The target was an I78 family peptidase inhibitor from Sphingomonas, possibly a single domain of the full protein. The site lay across a helix, several strands and their connecting loops, and it mixed nonpolar side chains with charged ones and exposed backbone.

Target sequence: MMKAFPLVALTLLACAPQPPLPGPAGKACSTARLGKLTGKVATVGLANEALKRSGATTSRAIGPGDAVTMDYRADRLNIHLDAKGNVDHFTCG

The binder was a nanobody of 114 residues, with three variable loops called CDR1, CDR2 and CDR3.

Starting sequence: QVQLVESGGGLVQVGGSLRLSCVVSGSVSSIIAMGWYRQAPGKRREMVADIFSPDNIDYAGSVKGRFTISRDNAKKTSYLQMNNVKPEDTGVYYCRLFSREFYWGQGTQVTVSS

Folding the sequences together gives this model.
């Protein structure tokens, strides 16, 4: 009698909050090391530190209600700012 | 009262050059980022260039290699040097400032004609 094969469950990656990966692992931009910068007052120094920690080559400021351009850039850090000029969150693209 | 005043717009022939200037007037605590955006009729406003510092500049892919953004912190001014302009560069160019808040200029028209 043929044995049943173990069913390999295909787990879908959920979009749940999770710790970012450490450092850029073959990527040009990672948000993994930026958590301590969220909520802080945005400055040129913060933007440059975020750029360095992310491994990106460029960064841009995104204001509340700004349309994000559809020109995805794997090496770009997006710094999303709230209405008070604090860092709201980061994305790569 | 913070105001951004763009200048340098106008008519330019295809393949030509134009330099836009944006002067910040009024009191700001610090100038964190300056940028240039543009809007053609019937299109969305798009980012052209954004600068935090000389080593932290971003360009739209459509202008990279042709346009150069710079800033002069002492004069509270940003510049957009537009070289080798194309018909697709026609639009209203807006200066943007980030200093605790975002500020926009009134815009300056750039028209590329053959």

All structures here were modelled, so every effect on binding is a prediction and none is a measurement. Residues are numbered sequentially along each chain, without an antibody numbering scheme. At each step, a script mutated the template, meaning the best binder so far, and the variant was compared with it.

Step 1 combined p.Phe52Lys and p.Asp58Ser in CDR2. The binder's Phe52 had rested against target Ala47, Arg60, Ala61 and Ile79, while its Asp58 had formed salt bridges with target Arg73 and Arg76, hydrogen-bonded to Thr58 and touched Arg60. The pair was predicted to destabilize the complex severely, and the variant could not be placed reliably on the target. Putting a charge into a largely nonpolar patch and removing the partner of two arginines were both plausible causes.

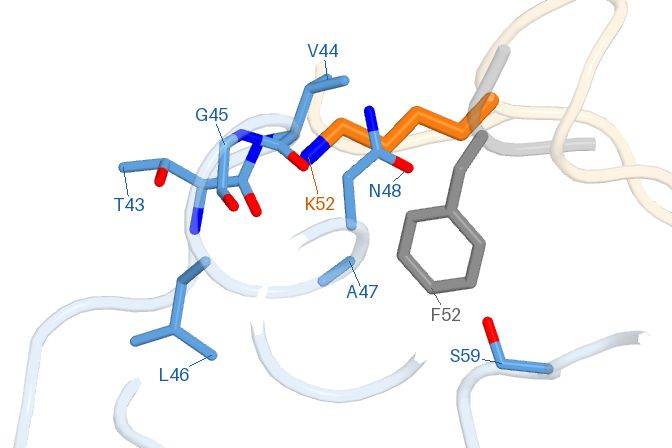
The p.Phe52Lys variant is laid onto the earlier pose near target Val44, Ala47 and Asn48, with the old side chain gray, the new one orange and target residues blue. These views use one predicted model apiece and draw its polar contacts as dashes; the text follows the consensus of the predictions, so the two can differ.

Step 2 paired p.Ile32Asp in CDR1 with p.Arg100Gly in CDR3. Ile32 had leaned on target Thr43 and Val44. Arg100 had touched target Val41 and hydrogen-bonded to the backbone of Lys84 and Gly85. The variant was inferior by the score and was dropped. Asp32 kept Thr43 and bonded to the backbone of Val44, but Gly100 only grazed the target, and two CDR2 contacts disappeared. The added polar bond apparently did not make up for these losses.

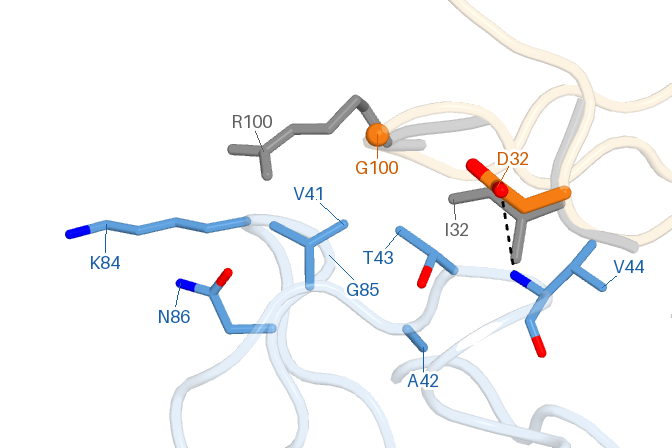
Mutations p.Ile32Asp and p.Arg100Gly are shown with target Thr43, Val44, Lys84 and Gly85.

Step 3 made p.Glu101Arg, reversing the charge of a CDR3 residue that had only brushed target Ala83. This was predicted to improve binding, and the variant became the template. Arg101 touched Ala83 just as lightly, so direct contacts did not explain the gain. One possibility was relief of repulsion from the target's neighbouring Asp82.

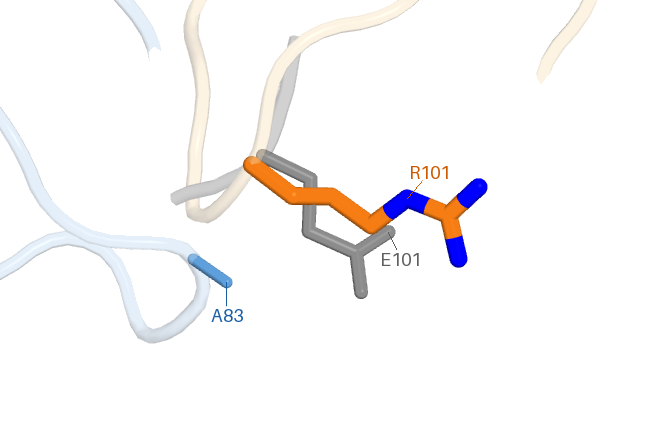
Mutation p.Glu101Arg is shown beside target Ala83.

In step 4, p.Asp58Glu lengthened by one carbon the acid that had engaged target Thr58, Arg73 and Arg76. The result was far inferior by the score, and aspartate stayed. Glu58 retained the hydrogen bond and both salt bridges and even reached target Arg60, so the contacts offered no explanation. The longer chain may have needed a strained shape to make the same bonds.

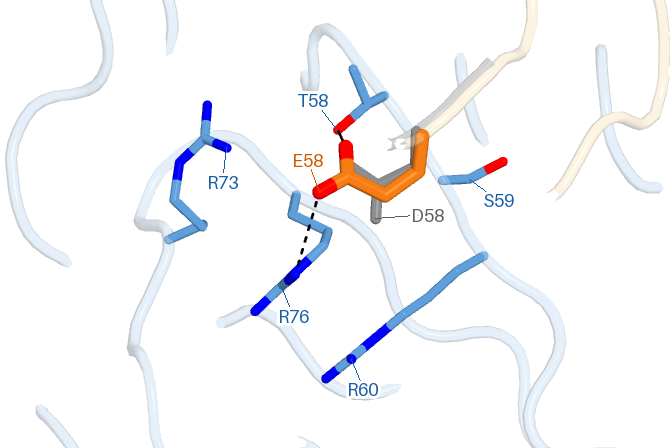
Mutation p.Asp58Glu is shown among target Thr58, Arg60, Arg73 and Arg76.

Step 5 brought together p.Phe52Ile and p.Arg100Pro. Phe52 had covered target Ala47, Arg60, Ala61 and Ile79, and in this template Arg100 had shared a backbone hydrogen bond with target Gly85. Binding was predicted to be impaired, and neither mutation was kept. Ile52 touched only target Val44 and Ala47, Pro100 lost the backbone bond, and the binder's Phe102 slipped off target Ala61 and Ile62. Isoleucine probably could not span the ring's patch, although proline's constrained backbone could also have been responsible.

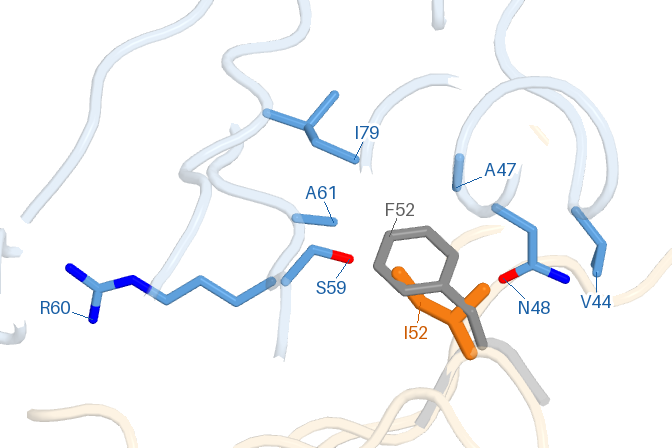
Mutation p.Phe52Ile is shown with target Val44, Ala47, Arg60, Ala61 and Ile79.

Step 6 introduced p.Phe98Tyr and p.Arg100Leu in CDR3. Phe98 had lain against target Ala42, Leu81 and Gly85, close to the backbone bond between Arg100 and Gly85. The model predicted a destabilized complex, so the template stood. Tyr98 left that patch to hydrogen-bond with target Asp66 and the backbone of Ala61, while Leu100 made only glancing contacts. The loop seemed to have lost its hold around Gly85, but the two effects could not be separated.

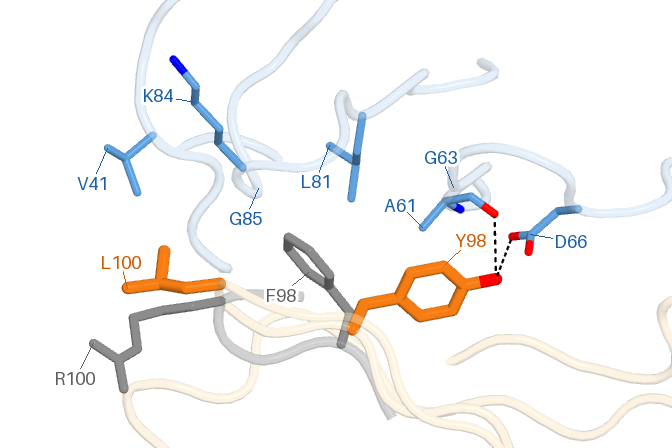
Mutations p.Phe98Tyr and p.Arg100Leu are shown with target Ala61, Asp66, Leu81 and Gly85.

In step 7, p.Arg96Ser shortened a CDR3 residue that had formed a salt bridge with target Asp66 and a hydrogen bond to the backbone of Ala61. It was predicted to impair binding severely and was discarded. No dependable binding arrangement emerged. Serine is short and neutral, and presumably could replace neither interaction.

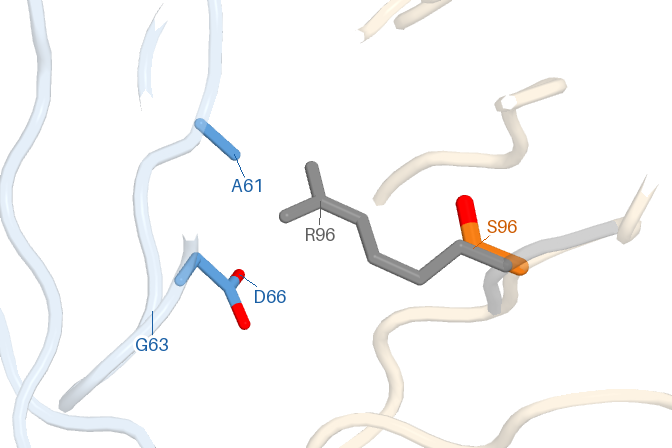
Mutation p.Arg96Ser is shown with target Ala61, Gly63 and Asp66.

Step 8 tested p.Phe52Asn with p.Arg96Phe. The old residues had both met target Ala61, with Phe52 also covering Ala47, Arg60 and Ile79, and Arg96 pairing with Asp66. This variant proved far inferior by the score and was set aside, its position on the target uncertain. Losing Arg96 might have been enough, given step 7, and a small polar asparagine was an unlikely substitute for a ring.

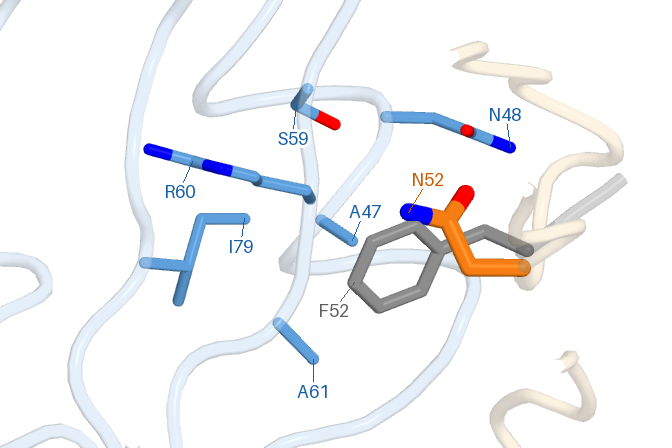
The p.Phe52Asn variant is laid onto the earlier pose near target Ala47, Arg60, Ala61 and Ile79.

Step 9 joined p.Asn56Val to p.Asp58Asn in CDR2. Asn56 had hydrogen-bonded to target Asn48 and Ser59 and touched Leu51, while Asp58 had held target Thr58, Arg73 and Arg76. Strong destabilization of the complex was predicted, and the template was retained. The modelling found no trustworthy pose. Valine's side chain cannot form hydrogen bonds and asparagine cannot form salt bridges, so either mutation could have undone this polar network.

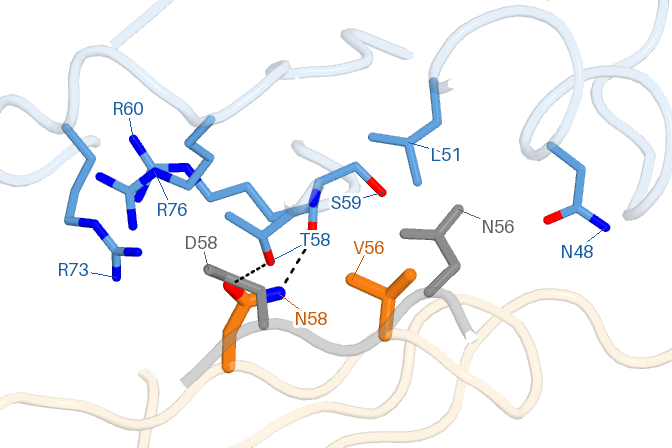
Mutations p.Asn56Val and p.Asp58Asn are shown with target Asn48, Ser59, Arg73 and Arg76.

Step 10 combined p.Ala33Val in CDR1 with p.Asp55Gly in CDR2. The old residues had barely reached target Ala61 and Leu51, respectively. Together the mutations were predicted to stabilize the complex, and both entered the template. Val33 now pressed against Ala61 and Gly55 remained peripheral, while the binder's Phe98 lost target Ala42. Valine may have filled a small gap, or glycine may have eased the CDR2 turn; neither was tested alone.

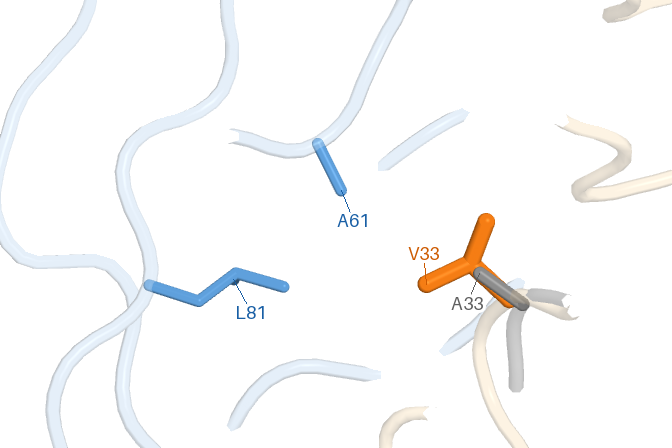
Mutation p.Ala33Val is shown beside target Ala61 and Leu81.

In step 11, p.Arg96Lys exchanged one positive side chain for another where arginine had linked target Asp66 and the Ala61 backbone. Binding was predicted to be greatly impaired, and arginine stayed. Lys96 made neither bond and merely skimmed Ala61. Taken with the serine result, this suggested that the site needed the reach and multiple hydrogen-bond donors of arginine's guanidinium group, beyond its charge.

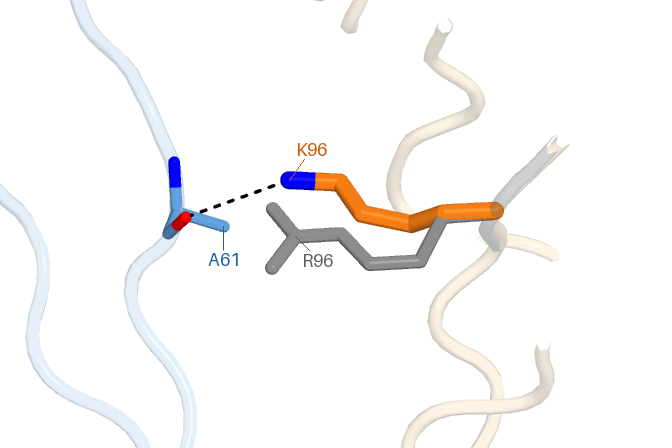
Mutation p.Arg96Lys is shown near target Ala61, with the old binder laid onto the new pose.

Step 12 made p.Ile32Leu, moving the branch point of a side chain that by then rested on target Ala42 and Thr43. By the score, the variant was far inferior and was rejected. Leu32 touched target Ala42, Val44 and Ala61, but the binder's Val33 lost Ala61, and its Asp50 lost both Arg60 and a bond to the Ala61 backbone. Leucine appeared to intrude on the centre of the site and displace its neighbours.

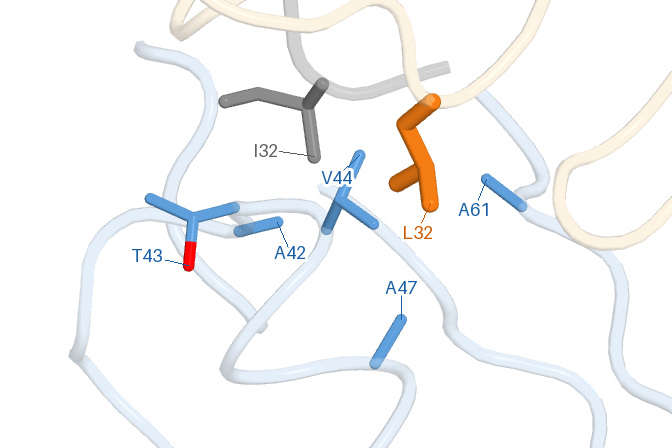
Mutation p.Ile32Leu is shown with target Ala42, Thr43, Val44 and Ala61.

In step 13, p.Phe102Tyr added a hydroxyl to a CDR3 ring that had nestled against target Ala61, Ile62, Gly63, Pro64 and Leu81. It was predicted to destabilize the complex greatly and was not kept. Tyr102 contacted only Gly63, gaining a hydrogen bond to its backbone. The binder's Val33, Asp50 and Arg96 each lost a contact too, suggesting that making room for the hydroxyl disturbed the wider interface.

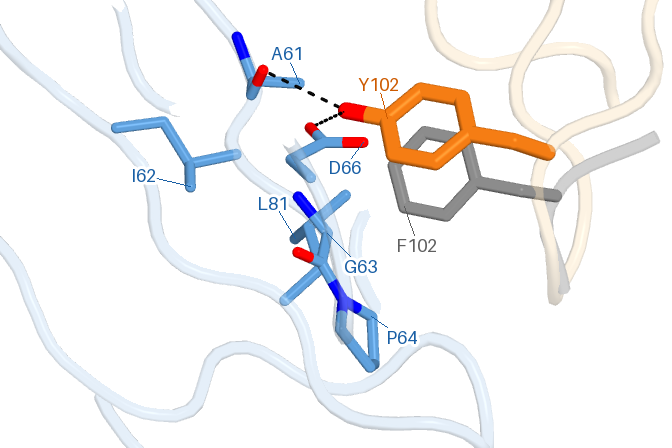
Mutation p.Phe102Tyr is shown with target Ala61, Ile62, Gly63, Pro64 and Leu81.

Step 14 tried p.Gly55Trp at a position that had scarcely touched target Leu51. The mutation was predicted to impair binding, so glycine remained. Trp55 only brushed target Thr57. Despite small gains elsewhere, the binder's Val33 and Phe52 lost target Ala61, and its Ser53 lost a hydrogen bond to Asn48. The bulky residue probably reshaped CDR2 without finding a surface of its own.

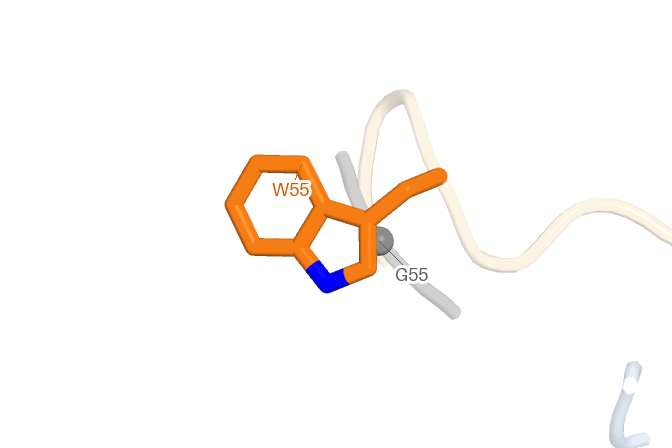
Mutation p.Gly55Trp is shown with no target residue close enough to be drawn.

Step 15 paired p.Ile32Val with p.Phe98Tyr. Ile32 had sat on target Ala42 and Thr43, and Phe98 on Leu81 and Gly85. The variant was superior by the score and became the template. Both new residues kept those contacts, Tyr98 added hydrogen bonds to the backbone of target Asp82, Gly85 and Asn86, and the binder's Arg101 settled against Ala83. Those bonds were a plausible source of the gain, though valine may have contributed. Tyrosine had pointed elsewhere in step 6, so its value probably depended on its surroundings, perhaps including Arg100.

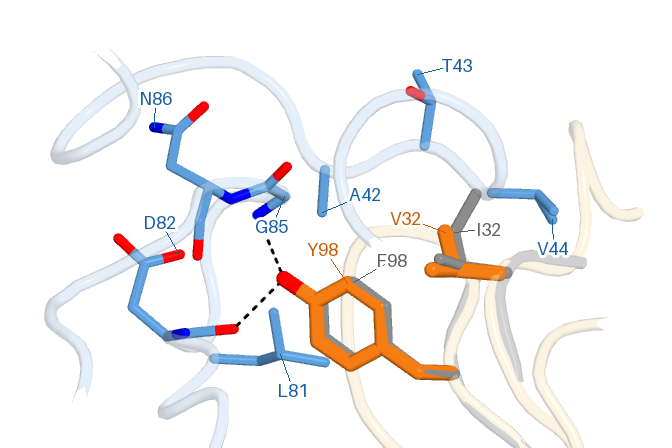
Mutations p.Ile32Val and p.Phe98Tyr are shown with target Ala42, Thr43, Leu81, Asp82, Gly85 and Asn86.

Step 16 introduced p.Arg101Phe and p.Phe102Thr. Arg101 had leaned on target Ala83, and Phe102 on the stretch from Ala61 to Pro64 and on Leu81. Severely impaired binding was predicted, and the pair was dropped. Phe101 hardly met Ala83, Thr102 had no persistent contact, and the binder's Met47 and Asp50 lost target Arg60. Removal of the ring at 102 was the likelier cause, since it had covered much more of the target.

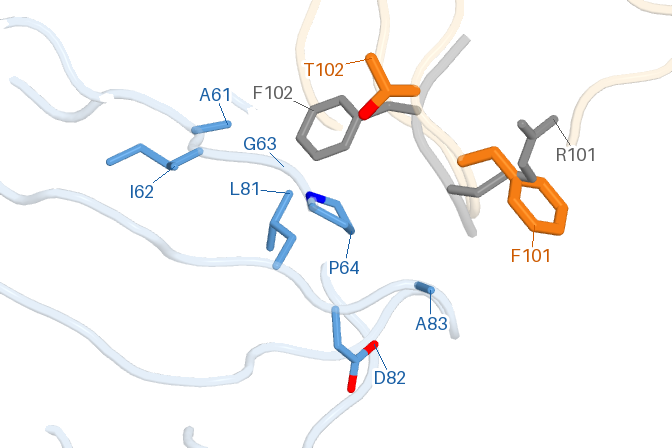
Mutations p.Arg101Phe and p.Phe102Thr are shown with target Ala61, Pro64, Leu81 and Ala83.

In step 17, p.Arg101Ser replaced the arginine lying against target Ala83 with a small neutral residue. The variant was about equal by the score, and the template was left unchanged. Ser101 kept the Ala83 contact. This suggested that the gain in step 3 owed more to removing glutamate than to adding arginine.

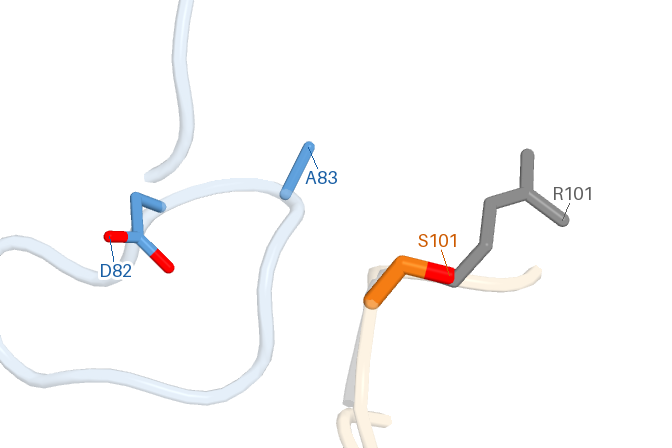
Mutation p.Arg101Ser is shown beside target Asp82 and Ala83.

The best design overall was the template from step 15, carrying p.Ile32Val, p.Ala33Val, p.Asp55Gly, p.Phe98Tyr and p.Glu101Arg. It was far superior to the starting design by the score, and its interface was modelled with confidence.

Final sequence: QVQLVESGGGLVQVGGSLRLSCVVSGSVSSIVVMGWYRQAPGKRREMVADIFSPGNIDYAGSVKGRFTISRDNAKKTSYLQMNNVKPEDTGVYYCRLYSRRFYWGQGTQVTVSS

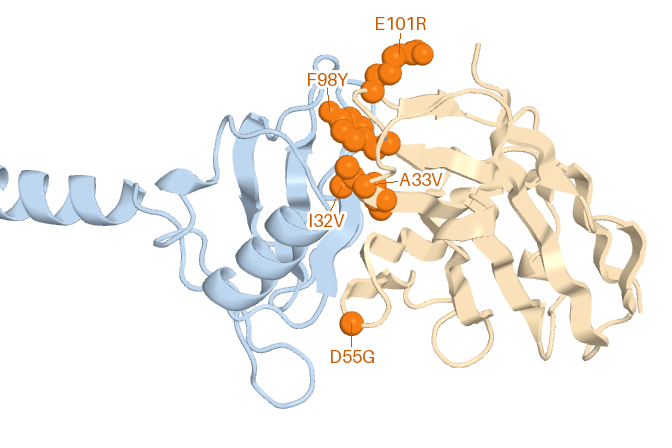
The whole final complex is shown with the target pale blue, the binder pale orange and the side chains that differ from the start as orange spheres.

The predictions favored a binder that enclosed target Ala61, with Val33, Phe52 and Phe102 packed against it and Asp50 and Arg96 bonded to its backbone. They called for arginine at binder position 96 to meet target Asp66, a short acid at 58 to meet Arg73 and Arg76, and phenylalanine at 102. Phe52 and the hydrogen-bonding Asn56 also seemed worth keeping, although they were only ever replaced alongside other residues.

Around that core, the models favored small beta-branched residues at binder positions 32 and 33, glycine at 55, and a tyrosine at 98 able to reach the target backbone around Gly85. They also favored preserving Arg100's backbone bond to that glycine, and accepted arginine or serine at 101. They disfavored glutamate at 101, bulk at 55, and even the seemingly conservative swaps to leucine at 32, glutamate at 58, lysine at 96 and tyrosine at 102.